# Mutating a minibinder against sentrin-specific protease 2-like

The target is sentrin-specific protease 2-like from *Chroicocephalus ridibundus*.

Target sequence: MVQVINFYMGLVTERSKREGYPSVHAFSSFFYEKLTSGGYKAVGRWTRRVDLFQRDIILVPINLRLHWTLAVIDTRKKTIKYYDSLGQGGDKICETLLKYLQEESCEKRHVKLNVSEWTVHS

Starting binder: QHEEAKEILREFLKEFKEAAKEGNVEALEKLMEAVMMAAVEFAAQNGGDDEESDKLIMEFLALLNMFQAEIEEVEENQ

The two are predicted to dock like this:
Amino acid sequence: MVQVINFYMGLVTERSKREGYPSVHAFSSFFYEKLTSGGYKAVGRWTRRVDLFQRDIILVPINLRLHWTLAVIDTRKKTIKYYDSLGQGGDKICETLLKYLQEESCEKRHVKLNVSEWTVHS
Amino acid sequence: QHEEAKEILREFLKEFKEAAKEGNVEALEKLMEAVMMAAVEFAAQNGGDDEESDKLIMEFLALLNMFQAEIEEVEENQ
């Protein structure tokens, strides 16, 4: 299961480099768990070879006790949308991801992310 | 367009019911891989676009979770 999702995330990321598609960075299924358990420092090196803010779409697969959910970050529209087929709220998840983007912007681009421009849908 | 996604969802559900009825774990695993690929690709192309896309993403996730639950049920009862 986990190996399958990580394989497809890699395929989507590589396919997004083709012209005519939105450019995508798809995180592995381990990203969110590592972020929550170890904070930014635990995941900061995961993007050392990619400028996330140059990607149109960032995919964050999240497993909650054998239940898959998905966060989609759109850097063009500056939105975070959280999808849960059971309809449970993702306010904390979206807050965590927005804080991650603030830290990523500061660490990698040396620019303060303007949080007021971002819209969260959970 | 969204009509293609709806047809894909219907076909996945049909194949799921057949594989689950037979207890065919290998078929269920293949279907789960296929629906996961479809969900990720649809989200990459359409995520954040509109309410219909949001609904379809939710439906792909529902199928994914239903497949995972069925596989675990079959494996637990071995």
């Amino acid at each position: 299961m986990v190996q399958v999702i990580n394989f497809y995330m890699g395929l989507v990321t590589e396919r997004s480099k083709r012209e005519g598609y939105p450019s995508v960075h798809a995180f592995s299924s381990f990203f969110y768990e590592k972020l929550t358990s170890g904070g930014y420092k635990a995941v900061g090196r995961w993007t050392r070879r990619v400028d996330l803010f140059q990607r149109d779409i960032i995919l964050v697969p999240i497993n909650l006790r054998l239940h898959w959910t998905l966060a989609v970050i759109d850097t063009r529209k500056k939105t975070i949308k959280y999808y849960d087929s059971l309809g449970q709220g993702g306010d904390k998840i979206c807050e965590t991801l927005l804080k991650y983007l603030q830290e990523e912007s500061c660490e990698k681009r040396h620019v303060k992310l303007n949080v007021s421009e971002w819209t969260v849908h959970s | 367009q969204h009509e293609e996604a709806k047809e894909i969802l219907r076909e996945f559900l049909k194949e799921f019911k057949e594989a689950a009825k037979e207890g065919n774990v290998e078929a269920l695993e293949k279907l789960m891989e296929a629906v996961m690929m479809a969900a990720v690709e649809f989200a990459a192309q359409n995520g954040g676009d509109d309410e219909e896309s949001d609904k379809l993403i939710m439906e792909f996730l529902a199928l994914l979770n239903m497949f995972q639950a069925e596989i675990e049920e079959v494996e637990e009862n071995q």

All structures and outcomes were computed by a prediction model, and none was measured in a laboratory.

## N65S

In binder helix 3, N65 lay against target H67 and W68, hydrogen-bonding to H67 and the W68 backbone. The serine mutant scored far below the starting design. S65 kept the backbone bond but lost the H67 bond, probably for lack of reach.

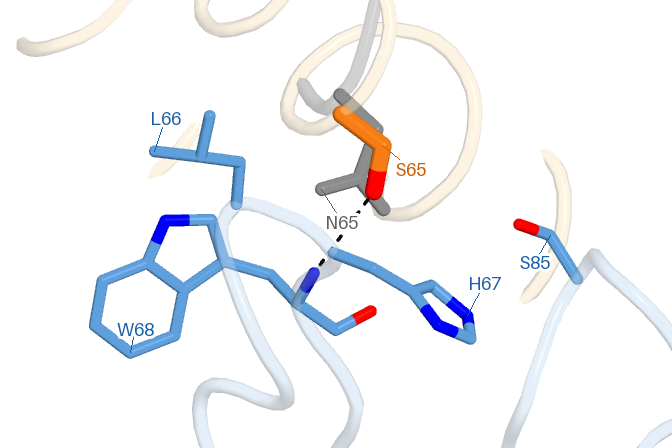
N65S near target H67 and W68, with the old side chain gray, the new one orange and target residues blue. Each close-up shows one of several predicted models, with close polar atoms joined by dashes; a bond that most other predictions lack is treated as absent in the text.

## A43M

A43, in binder helix 2, grazed target L59 and L70. Methionine was computed to be unfavorable. It reached L70, but binder A44 lost contact with target V24, suggesting that the extra bulk displaced its neighbor.

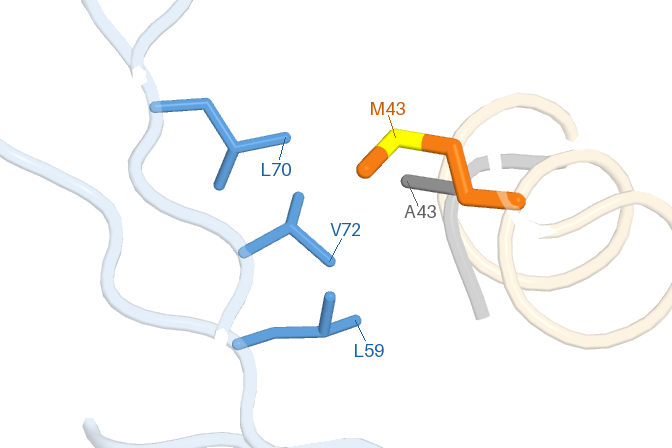
A43M beside target L59, L70 and V72.

## K30E/A39M

Neither K30 nor A39, both in binder helix 2, touched the target consistently. The pair gave a predicted gain and became the incumbent. E30 remained out of contact, while M39 met target L70, and binder M36 and L61 gained contact with target W68. Added hydrophobic burial is a plausible cause, although neither mutation was tested alone.

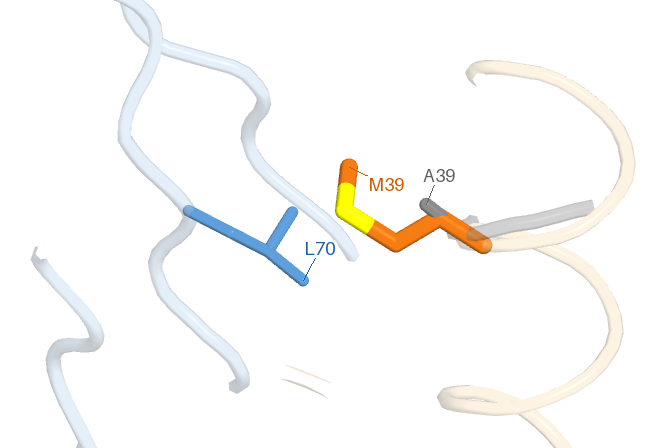
A39M and target L70, with the old binder laid onto the new pose.

## E15D/D54T

Binder E15, in helix 1, had no regular partner; D54, in helix 3, formed a salt bridge with target K81 and a hydrogen bond with Y83. Predicted binding was essentially unchanged, and the incumbent stayed. T54 lost both links but still rested against Y83. A new salt bridge from binder D49 to target K77 may have compensated.

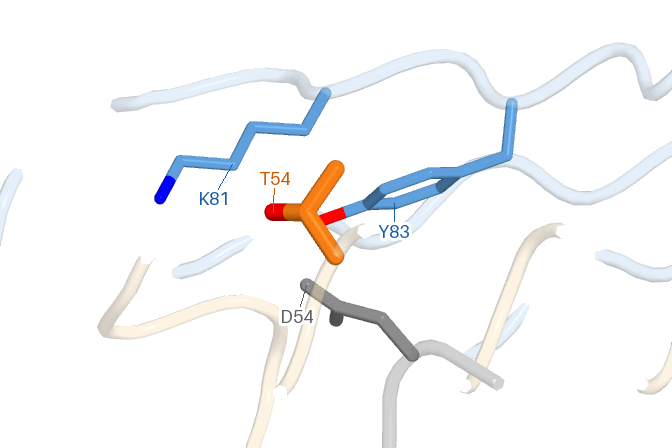
D54T beside target K81 and Y83.

## N65S on the K30E/A39M background

Binder N65 still bonded to target H67 and the W68 backbone. Serine scored below the incumbent. The H67 bond disappeared, the pose shifted, and binder E41 lost its salt bridge to target R15, suggesting that asparagine helped hold this design in place.

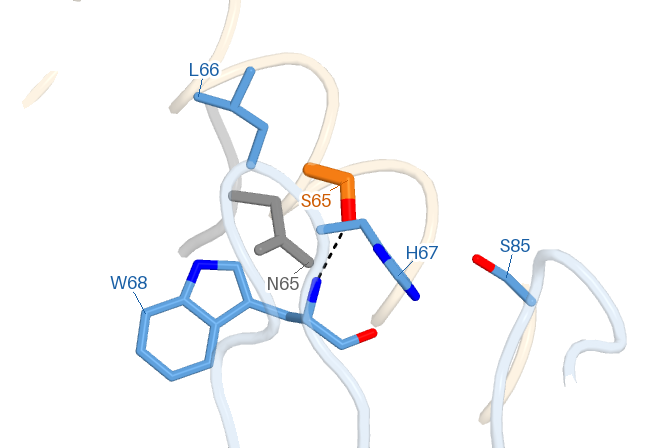
N65S with target L66, H67, W68 and S85.

## V40L

V40, in binder helix 2, only brushed target L59. Leucine was predicted to strengthen binding, and this mutant became the incumbent. L40 settled against L59, and binder D49 gained a salt bridge to target K77. The extra carbon probably closed a gap between nonpolar surfaces.

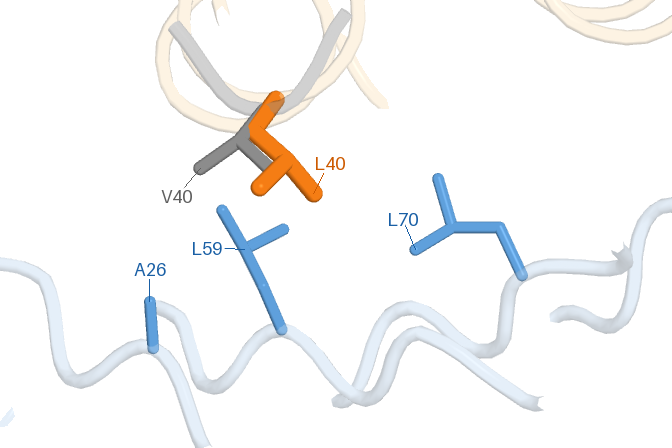
V40L among target A26, L59 and L70.

## M37E/Q68S

Binder M37, in helix 2, skimmed target M9, while Q68, in helix 3, touched target L66 and hydrogen-bonded to W68. The mutant scored about level with the incumbent and was not kept. E37 leaned on M9, and S68 made only faint contact. The glutamine's bond seemed dispensable, unless gains elsewhere masked its loss.

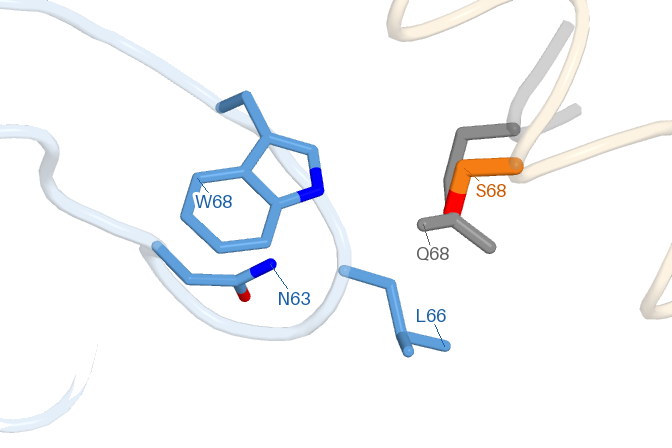
Q68S near target N63, L66 and W68.

## N65S on the K30E/A39M/V40L background

Binder N65 had retained its bonds to target H67 and the W68 backbone. Serine made little predicted difference, and the incumbent stood. S65 kept only the backbone bond, while binder Q68 bonded to target N63. The improved packing from L40 may have made the H67 bond less necessary.

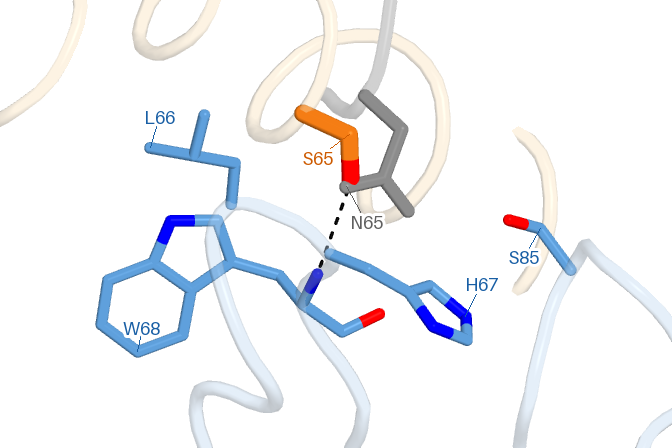
N65S alongside target L66, H67, W68 and S85.

## E33Q

E33, in binder helix 2, had no persistent target contact in the incumbent. Glutamine was computed to be roughly neutral and was not adopted. It found no partner either, so the charge apparently mattered little.

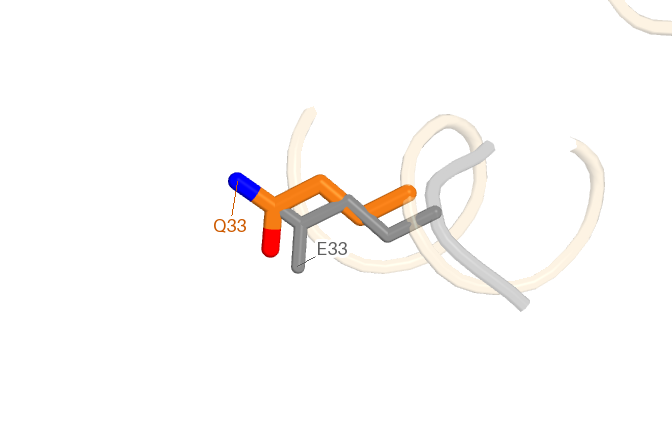
E33Q, with no target residue close enough to draw.

## E11D/N65H

Binder E11, in helix 1, made no lasting contact, whereas N65 bonded to target H67 and the W68 backbone. Predicted binding was weaker. D11 stayed free; H65 gave up both bonds, bonding instead to the target L66 backbone and touching H67 and L86. Binder L64 also lost target W68. The ring may have fitted poorly, though its effect was not isolated.

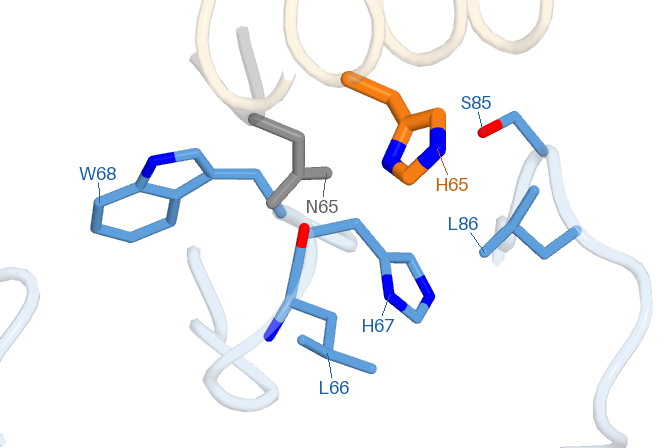
N65H near target H67, W68 and L86.

## M39L/L61F

Binder M39 touched target L70, and L61, in helix 3, nestled among target W68, T69, L70 and Y83. The result was a large predicted loss. L39 had no stable contact, F61 lost Y83, and the pose moved, separating binder L40 from target L59. Leucine's shorter reach, phenylalanine's bulk or both could explain it.

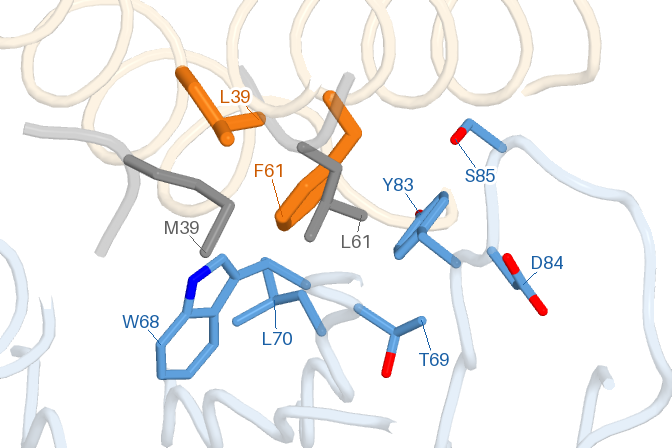
L61F and M39L, with target W68, T69, L70 and Y83.

## E15Q/N65S

In this comparison binder E15 touched target M1, and N65 made its usual bonds to target H67 and the W68 backbone. The mutant scored much like the incumbent, which remained. Q15 touched target V2, while S65 again preserved the backbone bond, apparently sufficient on this background.

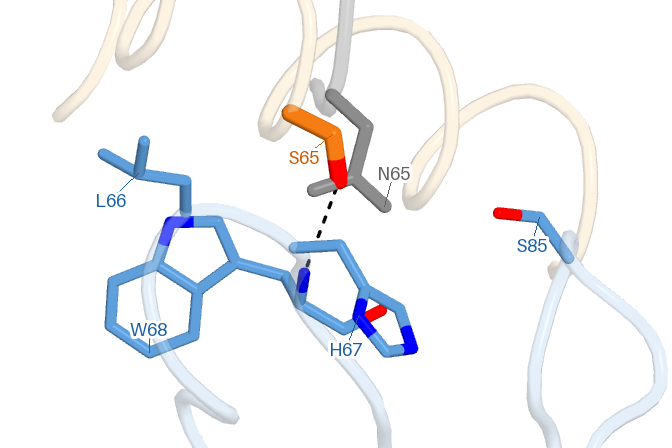
N65S next to target L66, H67, W68 and S85.

## N65L

Leucine replaced binder N65, the polar partner of target H67 and the W68 backbone. It was predicted to weaken binding. L65 touched target H67 and L86 but could not hydrogen-bond, and binder Q68 lost its bond to W68. Both leucine and histidine forfeited the W68 backbone bond that serine kept, suggesting that this bond mattered most here.

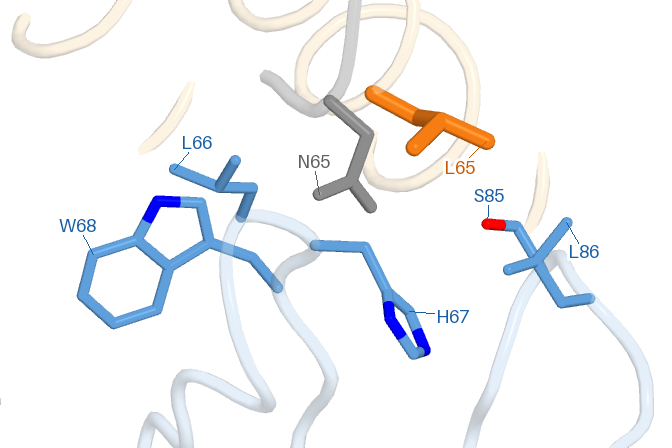
N65L near target H67, W68 and L86.

## D54E/Q68I

Binder D54 bonded to target K81 and Y83; Q68 touched target L66 and bonded to W68. The pair was computed to be strongly unfavorable. E54 kept the salt bridge, but the Y83 and W68 hydrogen bonds vanished, and binder E72 lost target L66. Earlier mutants had shed those hydrogen bonds with little effect, so the contacts did not explain the size of the loss.

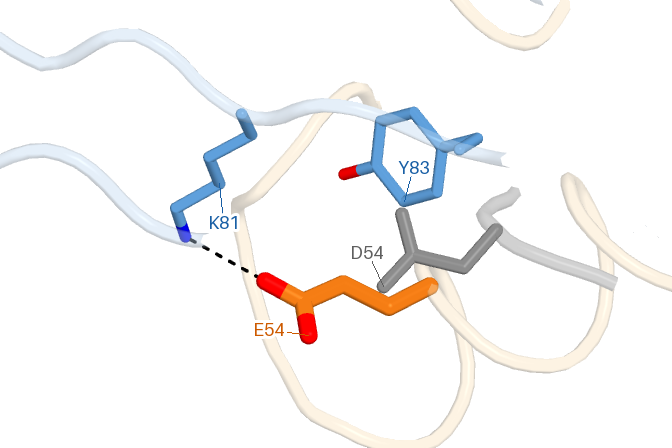
D54E beside target K81 and Y83.

## Q68E

Binder Q68, lying against target L66 and bonded to W68, became glutamate. The mutant scored below the incumbent. E68 kept both contacts and added a hydrogen bond to target N63, although binder E72 lost L66. Partly burying a charge may have cost more than the extra bond returned.

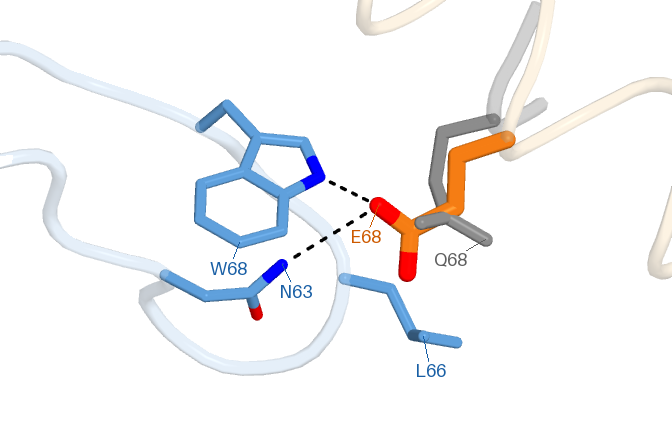
Q68E with target N63, L66 and W68.

## D54N/L61R

Binder D54 paired with target K81 and Y83, and L61 sat among target W68, T69, L70 and Y83. Predicted binding was far weaker. N54 lost the salt bridge; R61 left L70 and Y83 and bonded to target S85 and the W68 backbone. Since the T54 mutant had tolerated losing that bridge, arginine's charge in a largely hydrophobic site was the likelier cause, though it was not tested alone.

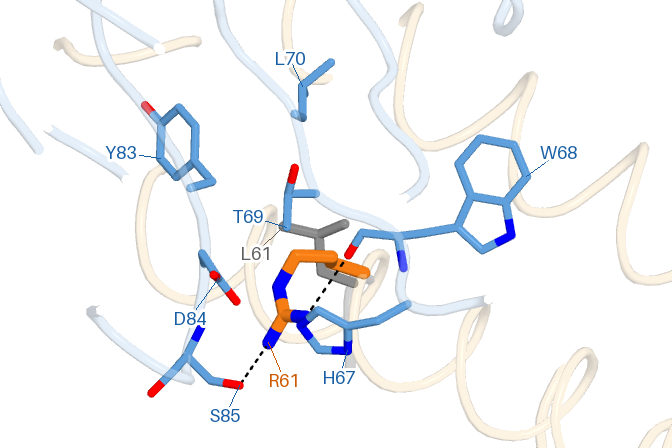
L61R amid target W68, L70, Y83 and S85.

## A43I/A44L

In binder helix 2, A43 lightly touched target L59, L70 and V72, and A44 met target V24. The mutations brought a large predicted loss. I43 contacted V72 and L44 added target I57, but the pose shifted, and binder M36, M39 and L40 lost target W68, L70 and L59, respectively. As with A43M, larger side chains seemed to crowd a close-fitting surface.

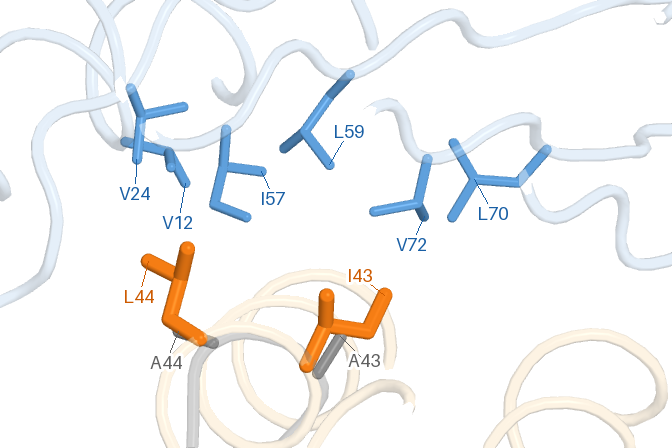
A43I/A44L near target V24, I57 and V72, with the old binder laid onto the new pose.

## The final design

The best design overall carried K30E/A39M/V40L. It scored far above the start, with a confidently predicted interface.

Final binder: QHEEAKEILREFLKEFKEAAKEGNVEALEELMEAVMMAMLEFAAQNGGDDEESDKLIMEFLALLNMFQAEIEEVEENQ

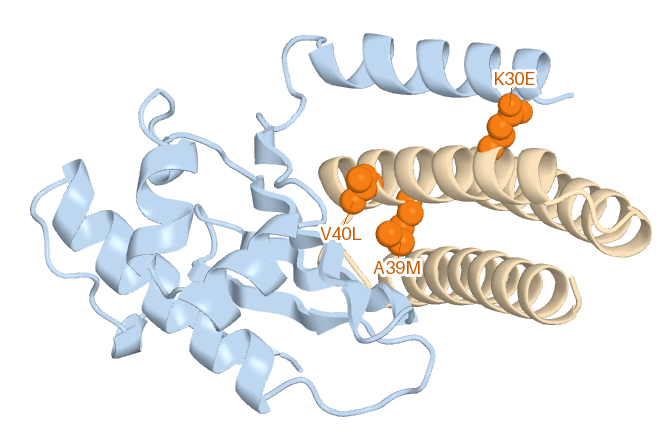
The final complex, with the target pale blue, the binder pale orange and side chains that differ from the start as orange spheres.

## What the target wants from a binder

The predictions favored a hydrophobic core spanning binder helices 2 and 3: methionine at 39 reaching target L70, leucine at 40 against L59, and leucine at 61 among W68, T69, L70 and Y83. Binder M36 and L64 also covered target W68, and I57 and M58 covered Y83, though none of these was varied. Alanine was preferred at binder positions 43 and 44, where there seemed little room to spare.

Around that core, the predictions favored a small hydrogen-bonding residue at binder position 65, facing the target W68 backbone. Asparagine was the dependable choice, with serine matching it only once L40 was present. Aspartate at 54, facing target K81 and Y83, and neutral, polar glutamine at 68, facing L66 and W68, were retained, although mutants carrying threonine at 54 or serine at 68 scored similarly.

The computed results argued against bulk at binder position 43, leucine at 65 and glutamate at 68. From paired mutations only, they also cautioned against enlarging 44, histidine at 65, an aromatic or charged residue at 61, and the D54E/Q68I combination. New contacts were favored where they appeared to fill a gap without dislodging the rest of the interface.